# Mutating an antibody Fv against a Morganellaceae CDI immunity protein

The binder covered a surface of helices, loops and short strands on a CDI immunity protein domain-containing protein from Morganellaceae, possibly a single domain of it. This surface mixed acidic, basic and hydrophobic side chains. All structures and binding outcomes were computed, so they are plausible estimates rather than measurements.

Target sequence: MIDSLSWLKKVEQRLINDGAGDLYCLLEVMYKEQKMNFQQFIYDASRGIGCVVSEGLEYVLDQDLDDPSEFDGACFILGDYESSTLSPQKFVELMQVITDSYITEHPENKETIERSMVRLKERYT

Starting Fv: VH: QVQLVESGGGVVQPGRSLRLSCAASGFTFSNYEMHWVRQAPGKGLEWVALIETDGDKKYYADSVKGRFTISRDNSKNTVYLQVNTLRAEDTALYYCARFEWRIEGGNAFTFDYWGQGTLVTVSS VL: QSVLTQPPSVSAAPGQMVTISCSGSSSNDLIMIVSWYQHLPGTAPKLLIYDNTKRPSGIPDRFSGSKSGTSVTLGITGLQTGDEADYYCGTVDISTDSIVFGGGTKLTVL

Co-folded model of the target and the binder:
Amino acid sequence: MIDSLSWLKKVEQRLINDGAGDLYCLLEVMYKEQKMNFQQFIYDASRGIGCVVSEGLEYVLDQDLDDPSEFDGACFILGDYESSTLSPQKFVELMQVITDSYITEHPENKETIERSMVRLKERYT
Amino acid sequence: QVQLVESGGGVVQPGRSLRLSCAASGFTFSNYEMHWVRQAPGKGLEWVALIETDGDKKYYADSVKGRFTISRDNSKNTVYLQVNTLRAEDTALYYCARFEWRIEGGNAFTFDYWGQGTLVTVSS
Amino acid sequence: QSVLTQPPSVSAAPGQMVTISCSGSSSNDLIMIVSWYQHLPGTAPKLLIYDNTKRPSGIPDRFSGSKSGTSVTLGITGLQTGDEADYYCGTVDISTDSIVFGGGTKLTVL
Repeated sequence: MIDSLSWLKKVEQRLINDGAGDLYCLLEVMYKEQKMNFQQFIYDASRGIGCVVSEGLEYVLDQDLDDPSEFDGACFILGDYESSTLSPQKFVELMQVITDSYITEHPENKETIERSMVRLKERYT
Repeated sequence: QVQLVESGGGVVQPGRSLRLSCAASGFTFSNYEMHWVRQAPGKGLEWVALIETDGDKKYYADSVKGRFTISRDNSKNTVYLQVNTLRAEDTALYYCARFEWRIEGGNAFTFDYWGQGTLVTVSS
Repeated sequence: QSVLTQPPSVSAAPGQMVTISCSGSSSNDLIMIVSWYQHLPGTAPKLLIYDNTKRPSGIPDRFSGSKSGTSVTLGITGLQTGDEADYYCGTVDISTDSIVFGGGTKLTVL
């Protein structure tokens, strides 16, 4: 692995306890497959854009929908199955938790990521 | 099938303004983020601005921020670029482009369809 | 502003193969998701490759994309005179909230 995943592992139990095991898994596979880094991931989320991490592993946000006004939360899709949905409020809360952990280990990217996190809060709260 | 047709270019003096339009057809326009990209003579492609699907969020290149305004009218399938306080370096062929975040099997972040461009010439 | 670096030109004879590289600043990790565009003289740019390696429908398989580390490469095999064009890589620059293109590569088919 090019980057350590210790920032993600530090928040694993919180994500699982809050019903966000699919978010944890998606981020873990995203790094294993070298698909994108967390800076890009949260930037895309701040624009309402989900991610296709690998075949049969993706999540969708409002701009991925035919009608964004029907958005009711971050929807995680495994294969052809909608596995879980996080309410917009819970998604923002957990993304802040992950962001704080990431910035602690990668302070060089702090300003860009915090800008995206503020935009994400503004989008869904 | 998908068509993007730009218009509104012309020859103008520095400090003047133009309104560029891009008429879209062959797809559900309101589902797509739209961008403007320009190419100055003898130069490469330069991104100019974007507007999200509902028209609420807009982003601009630093070179045009405060001078250019992007807008859209989803009922008319049209995206606009108001180009104000034109400078000689704004001389370019202006393209509108459809932006796609996803294409089957991957994250795209790409311009999958482009118009033919409309030429803006700023001369003193 | 981040920069995507491409060679300014490449050339080869019909039937041969060329590659065009695209590399970004390591500090920005810009090259994670790259698209390639063909710009034939007098026409609109055309998408060739997205997501580093994927071809949209209608693009022949003699166009290919690959990624190695921080560098992305467009490959063109079986060169035809109709391939003579400018080629651009592009990606999102999250540090400036913008889209960035490489400077372009002029392909000449001799």

Binder residues are marked HC (heavy chain) or LC (light chain) and numbered sequentially along each chain. Unmarked residues belong to the target.

## 1. HC R102L and LC D97W

This pair was expected to weaken the starting complex. In CDR-H3, leucine gave up the arginine's salt bridges to E58 and D64 and its hydrogen bond to the Y59 backbone. In CDR-L3, tryptophan lay against Y43 instead of pairing with R115 and R119. The binder also shifted, and the LC I94 and LC S95 backbones released R115.

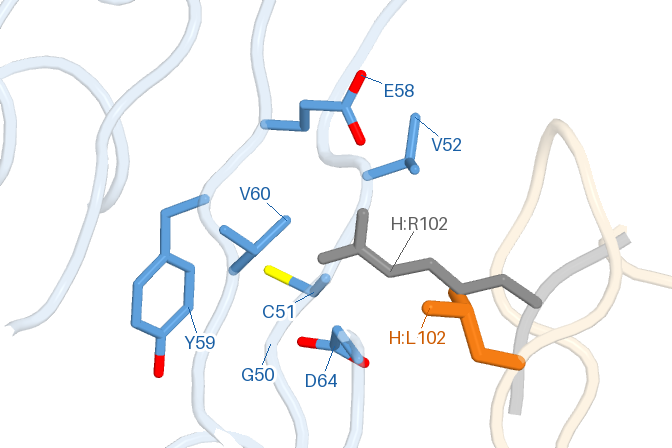
HC R102L near E58, Y59 and D64, with the old side chain gray, the new one orange and target residues blue. Here and below, any dashes link polar atoms that lie close in one sampled model; the text counts only contacts that most of the models share.

## 2. HC G106D and HC N107Q

These CDR-H3 mutations weakened predicted binding. HC N107 had rested on V52 and hydrogen-bonded to its backbone, whereas the longer glutamine met M36, suggesting that reach mattered here. HC G106 had grazed V52, and aspartate found no stable partner.

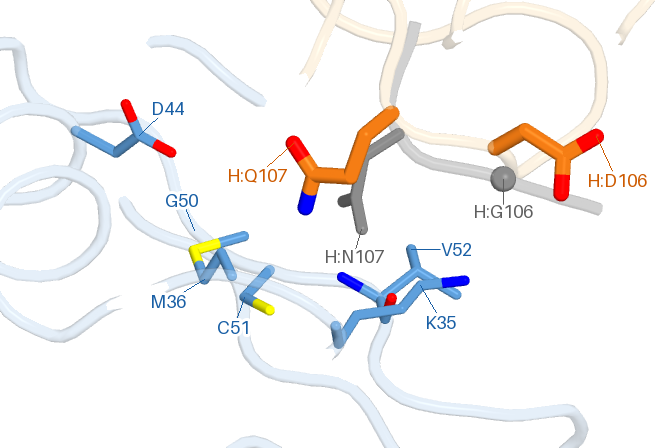
HC G106D and HC N107Q near M36 and V52.

## 3. LC D29S and LC I94V

Together, these mutations were predicted to improve binding. Serine lost a CDR-L1 hydrogen bond to N37. Valine kept the isoleucine's contacts with Q39, Q40, Y43 and R115 and added T112, so the smaller side chain may have fitted better between the helices. The mutant became the best design so far.

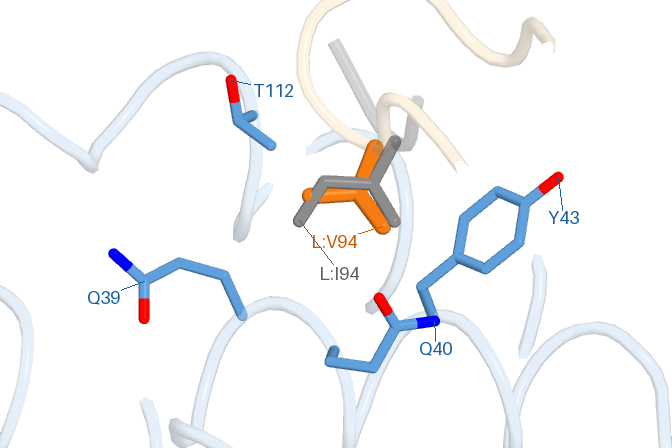
LC I94V beside Q39, Q40, Y43 and T112.

## 4. HC W101Y and LC L30E

With these mutations, modelled binding appeared enhanced, and both were kept. The CDR-H3 tryptophan had lain against R47 and I49; tyrosine touched I49 and Q63, while HC R102 gained a hydrogen bond to the C51 backbone. The smaller ring may have let the loop settle. LC L30 had only brushed N37, and glutamate made no lasting contact.

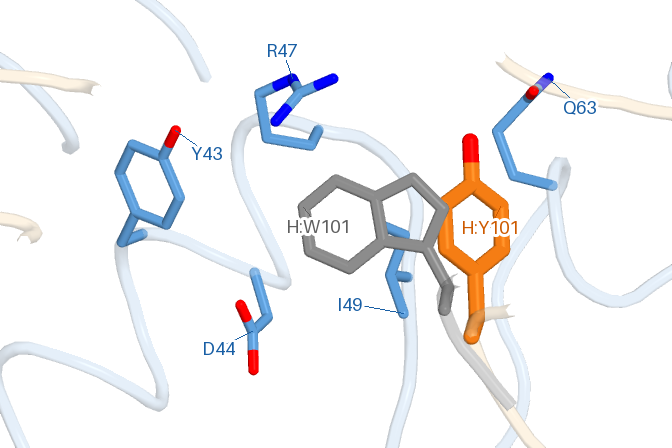
HC W101Y near R47, I49 and Q63.

## 5. HC L50P and LC D97N

This mutant was predicted to bind far more weakly than the best design so far. Proline removed the CDR-H2 leucine's contact with R47 and could have strained its strand. Neutral asparagine lost the aspartate's salt bridges to R115 and R119, only skimming Y43 and R47. HC Y59 also left R47, and HC K57 left E122.

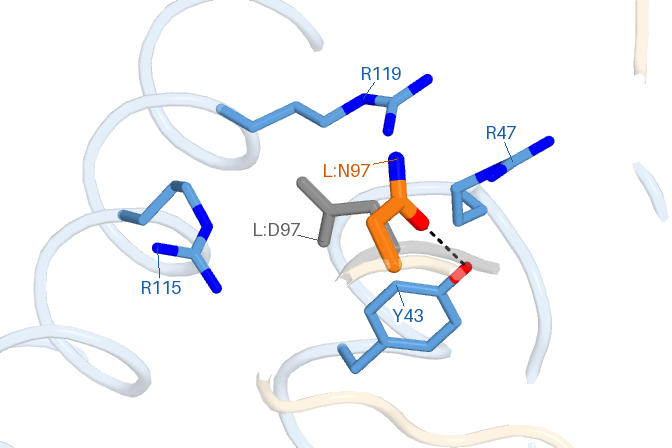
LC D97N near Y43, R47, R115 and R119.

## 6. HC E33S and LC I31E

These mutations were expected to weaken the complex greatly. Serine could not maintain the CDR-H1 salt bridge to R47. LC I31 had nestled against Q34, K35 and M36, while glutamate met M36 and N37, placing a charge beside a hydrophobic methionine. CDR-H2 also lost contacts with R47, Q63 and R123.

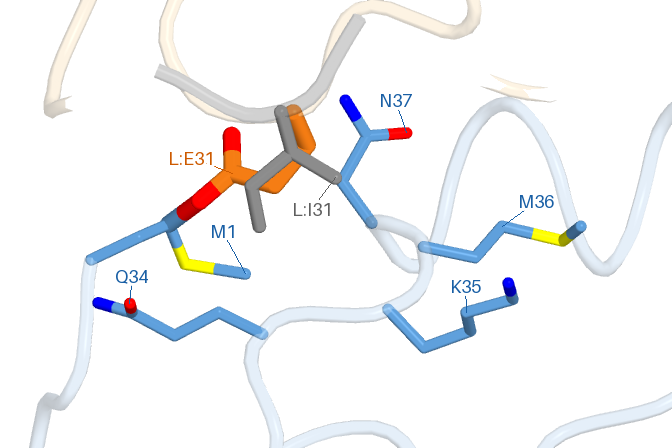
LC I31E along Q34, K35, M36 and N37.

## 7. HC Y59F and HC N107Y

Predicted binding fell sharply with this pair. Phenylalanine kept the CDR-H2 contact with R119 but lost R47. The new tyrosine touched M36 and hydrogen-bonded to Q40 and D44, abandoning the asparagine's hold on C51 and V52, which HC R102 also released. The new bonds apparently did not compensate for losing that strand.

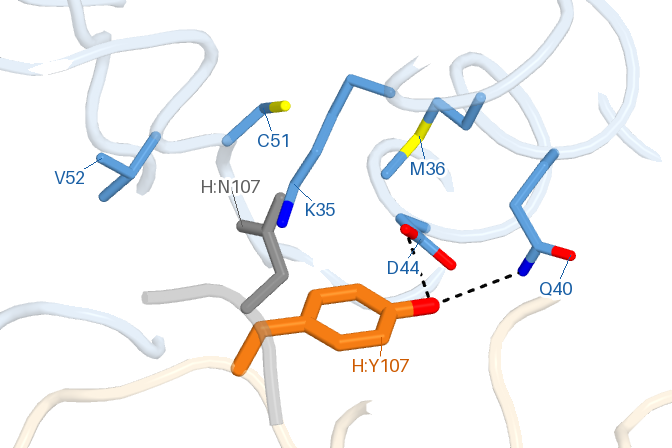
HC N107Y among M36, Q40, D44, C51 and V52.

## 8. HC F109R and LC S29D

This combination was expected to improve binding, and it became the best design so far. The CDR-H3 phenylalanine had rested on D44 and I49. Arginine formed a salt bridge with D44 and a hydrogen bond to the Q40 backbone, plausibly suiting this acidic spot better. The restored LC D29 bonded to N37 through its backbone but sat near the like-charged D3. HC E52 switched from R123 to R119.

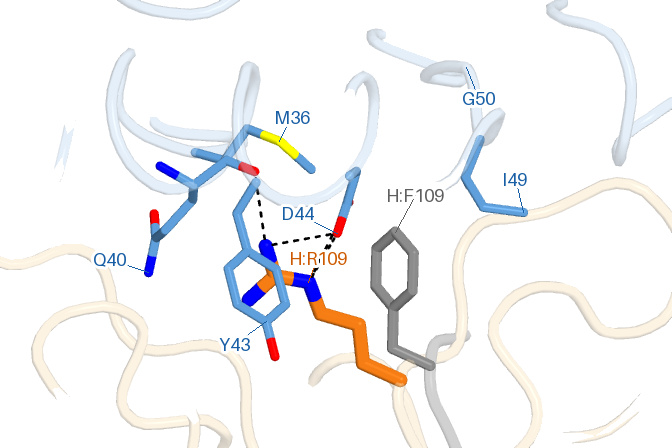
HC F109R near Q40, D44 and I49.

## 9. HC Y101F and LC I31G

In this mutant, modelled binding appeared diminished. HC Y101 had by then formed a hydrogen bond to R47; phenylalanine lacked the necessary hydroxyl, though it lay against Y43, R47 and I49. Glycine kept the backbone bond to Q40 but lost the isoleucine's packing against Q34, M36 and N37, perhaps leaving a gap.

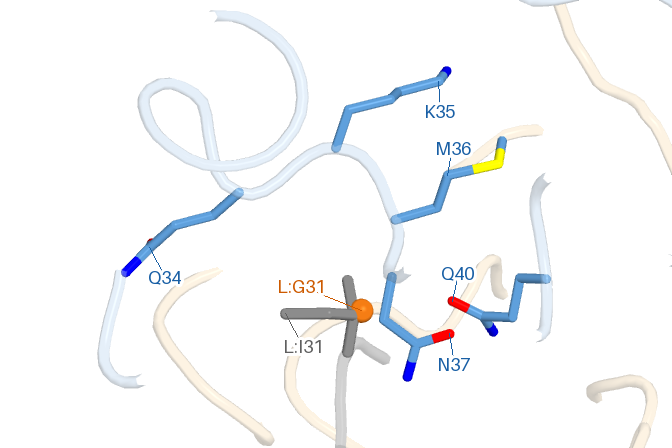
LC I31G beside Q34, M36, N37 and Q40.

## 10. LC V94F and LC T96W

These CDR-L3 mutations were predicted to give a poorer binder than the best design so far. Phenylalanine still touched Q39, Q40 and Y43 but lost the backbone hydrogen bond to R115. Tryptophan, like threonine, only grazed R115. HC R109 left Q40 and LC K67 left Q34, as if the added bulk had nudged the surfaces apart.

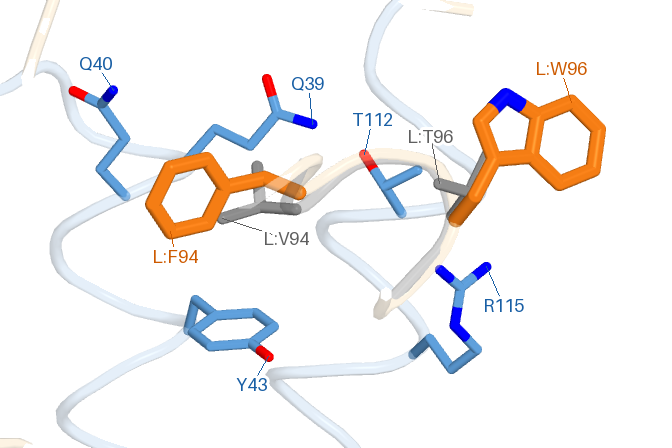
LC V94F and LC T96W near Q39, Q40, Y43 and R115.

## 11. LC D29Q and LC D51E

This pair was expected to leave the complex about as stable, and was not retained. Glutamine removed the like-charge approach to D3 and preserved the backbone bond to N37, which needed no particular side chain. In CDR-L2, glutamate maintained the aspartate's salt bridge to K35.

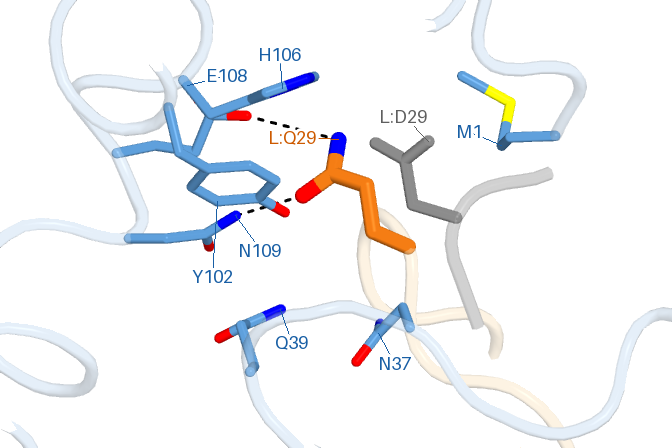
LC D29Q near M1, N37 and Q39.

## 12. HC E33D and HC R102M

These mutations left predicted binding roughly as it was, and neither was kept. HC E33 by then only brushed R47, and the shorter aspartate had no steady partner. Methionine lost the salt bridges to E58 and D64, lightly touching I49, G50 and D64. Those bridges thus seemed dispensable, possibly because exposed charges are also well satisfied by water.

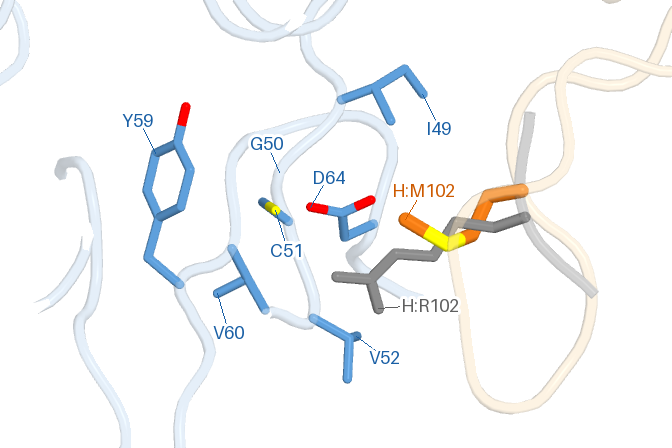
HC R102M near I49, G50 and D64.

## 13. HC Y101Q and HC G105K

This pair made little difference to computed binding and was set aside. Glutamine kept the tyrosine's contact with I49 but lost R47. Lysine replaced a CDR-H3 glycine that had skimmed V52 and found no partner. CDR-H2 rearranged, with HC E52 returning to R123 and HC T53 bonding to Q63, which may have offset the loss.

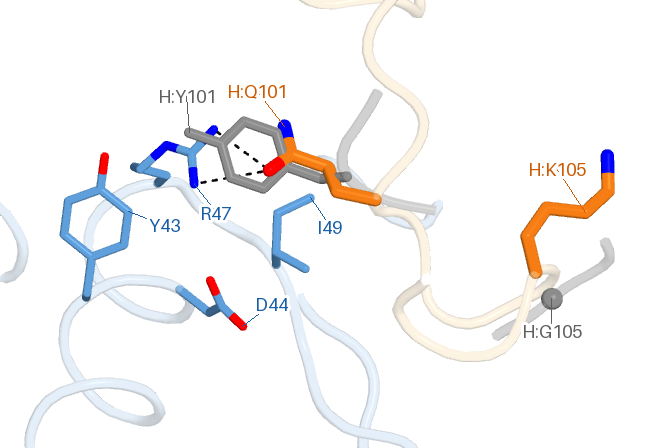
HC Y101Q and HC G105K, with Y43, D44, R47 and I49.

## 14. HC E33Q and LC D51V

With these mutations, modelled binding appeared reduced. Glutamine, like the glutamate before it, made only slight contact with R47. Valine removed the salt bridge to K35, the clearer structural loss, although both mutations took a negative charge away from a basic neighbour.

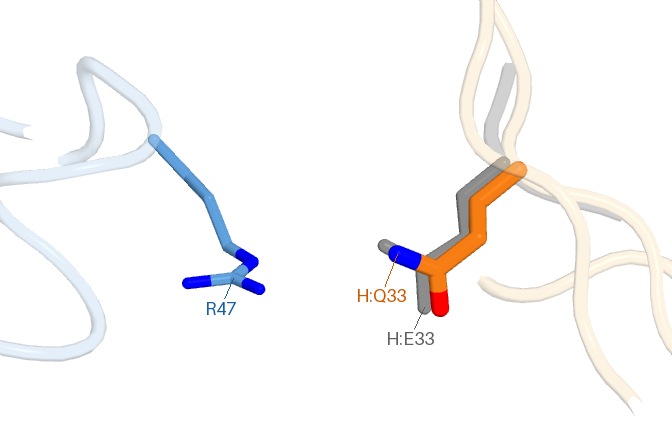
HC E33Q beside R47.

## 15. HC R109N and LC D97E

This mutant was predicted to be a poorer binder than the best design so far. The short, neutral asparagine lost the arginine's bonds to D44 and Q40, and LC I31 also released Q40. Glutamate preserved the salt bridges that LC D97 then made with R47 and R115, and added contact with Y43. The arginine's removal therefore seemed the likelier cause.

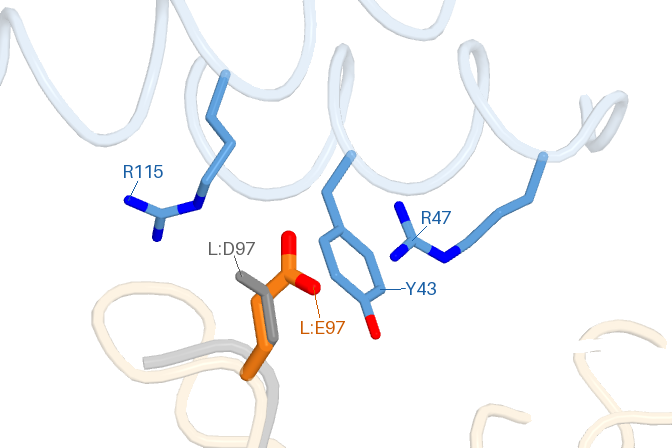
LC D97E near Y43, R47 and R115.

## 16. HC R102K and LC E30D

These mutations were expected to leave binding about the same and were not adopted. Lysine kept the salt bridge to D64, lost E58 and touched I49. Aspartate turned a glancing contact with N37 into a hydrogen bond, without an evident net benefit.

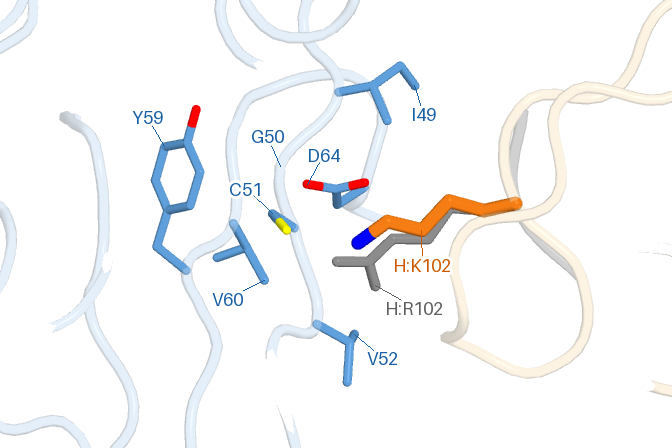
HC R102K near I49, G50 and D64.

## The final design and what the predictions favored

Mutant 8 was the best overall, carrying HC W101Y, HC F109R, LC L30E and LC I94V, with LC D29 restored. Its interface was modelled with confidence, and it was predicted to bind far better than the starting Fv.

Final Fv: VH: QVQLVESGGGVVQPGRSLRLSCAASGFTFSNYEMHWVRQAPGKGLEWVALIETDGDKKYYADSVKGRFTISRDNSKNTVYLQVNTLRAEDTALYYCARFEYRIEGGNARTFDYWGQGTLVTVSS VL: QSVLTQPPSVSAAPGQMVTISCSGSSSNDEIMIVSWYQHLPGTAPKLLIYDNTKRPSGIPDRFSGSKSGTSVTLGITGLQTGDEADYYCGTVDVSTDSIVFGGGTKLTVL

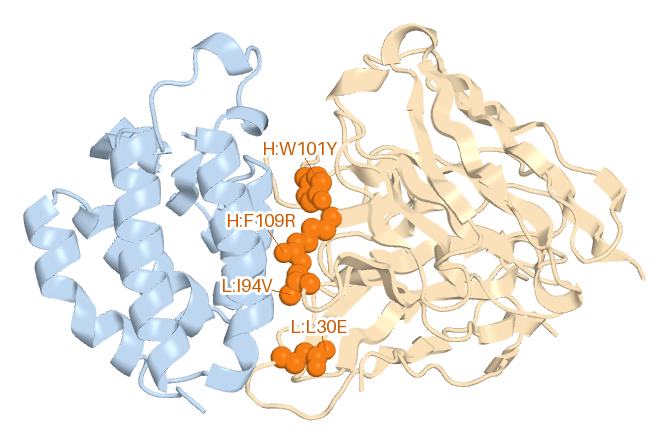
The final complex, with the target pale blue, the binder pale orange and side chains that differ from the start as orange spheres.

Because mutations came in pairs, individual preferences remained inferences. The predictions favored complementary charges: arginine at HC 109 for D44, an acid at LC 97 for R47 and R115, and another at LC 51 for K35. HC E52 paired with R47 and R119 but was never varied. They also favored compact side chains for close fits: valine at LC 94 against Q39, Q40 and Y43, isoleucine at LC 31 over M36, and asparagine at HC 107 bonding to the V52 backbone.

Tyrosine suited HC 101 beside I49, although glutamine was tolerated. HC 102 accepted arginine, lysine or methionine, and LC 29 and LC 30 seemed permissive. The predictions argued against bulky aromatics in CDR-L3, longer side chains at HC 107, proline at HC 50, glycine or glutamate at LC 31, and neutral replacements at HC 33, HC 109, LC 51 and LC 97.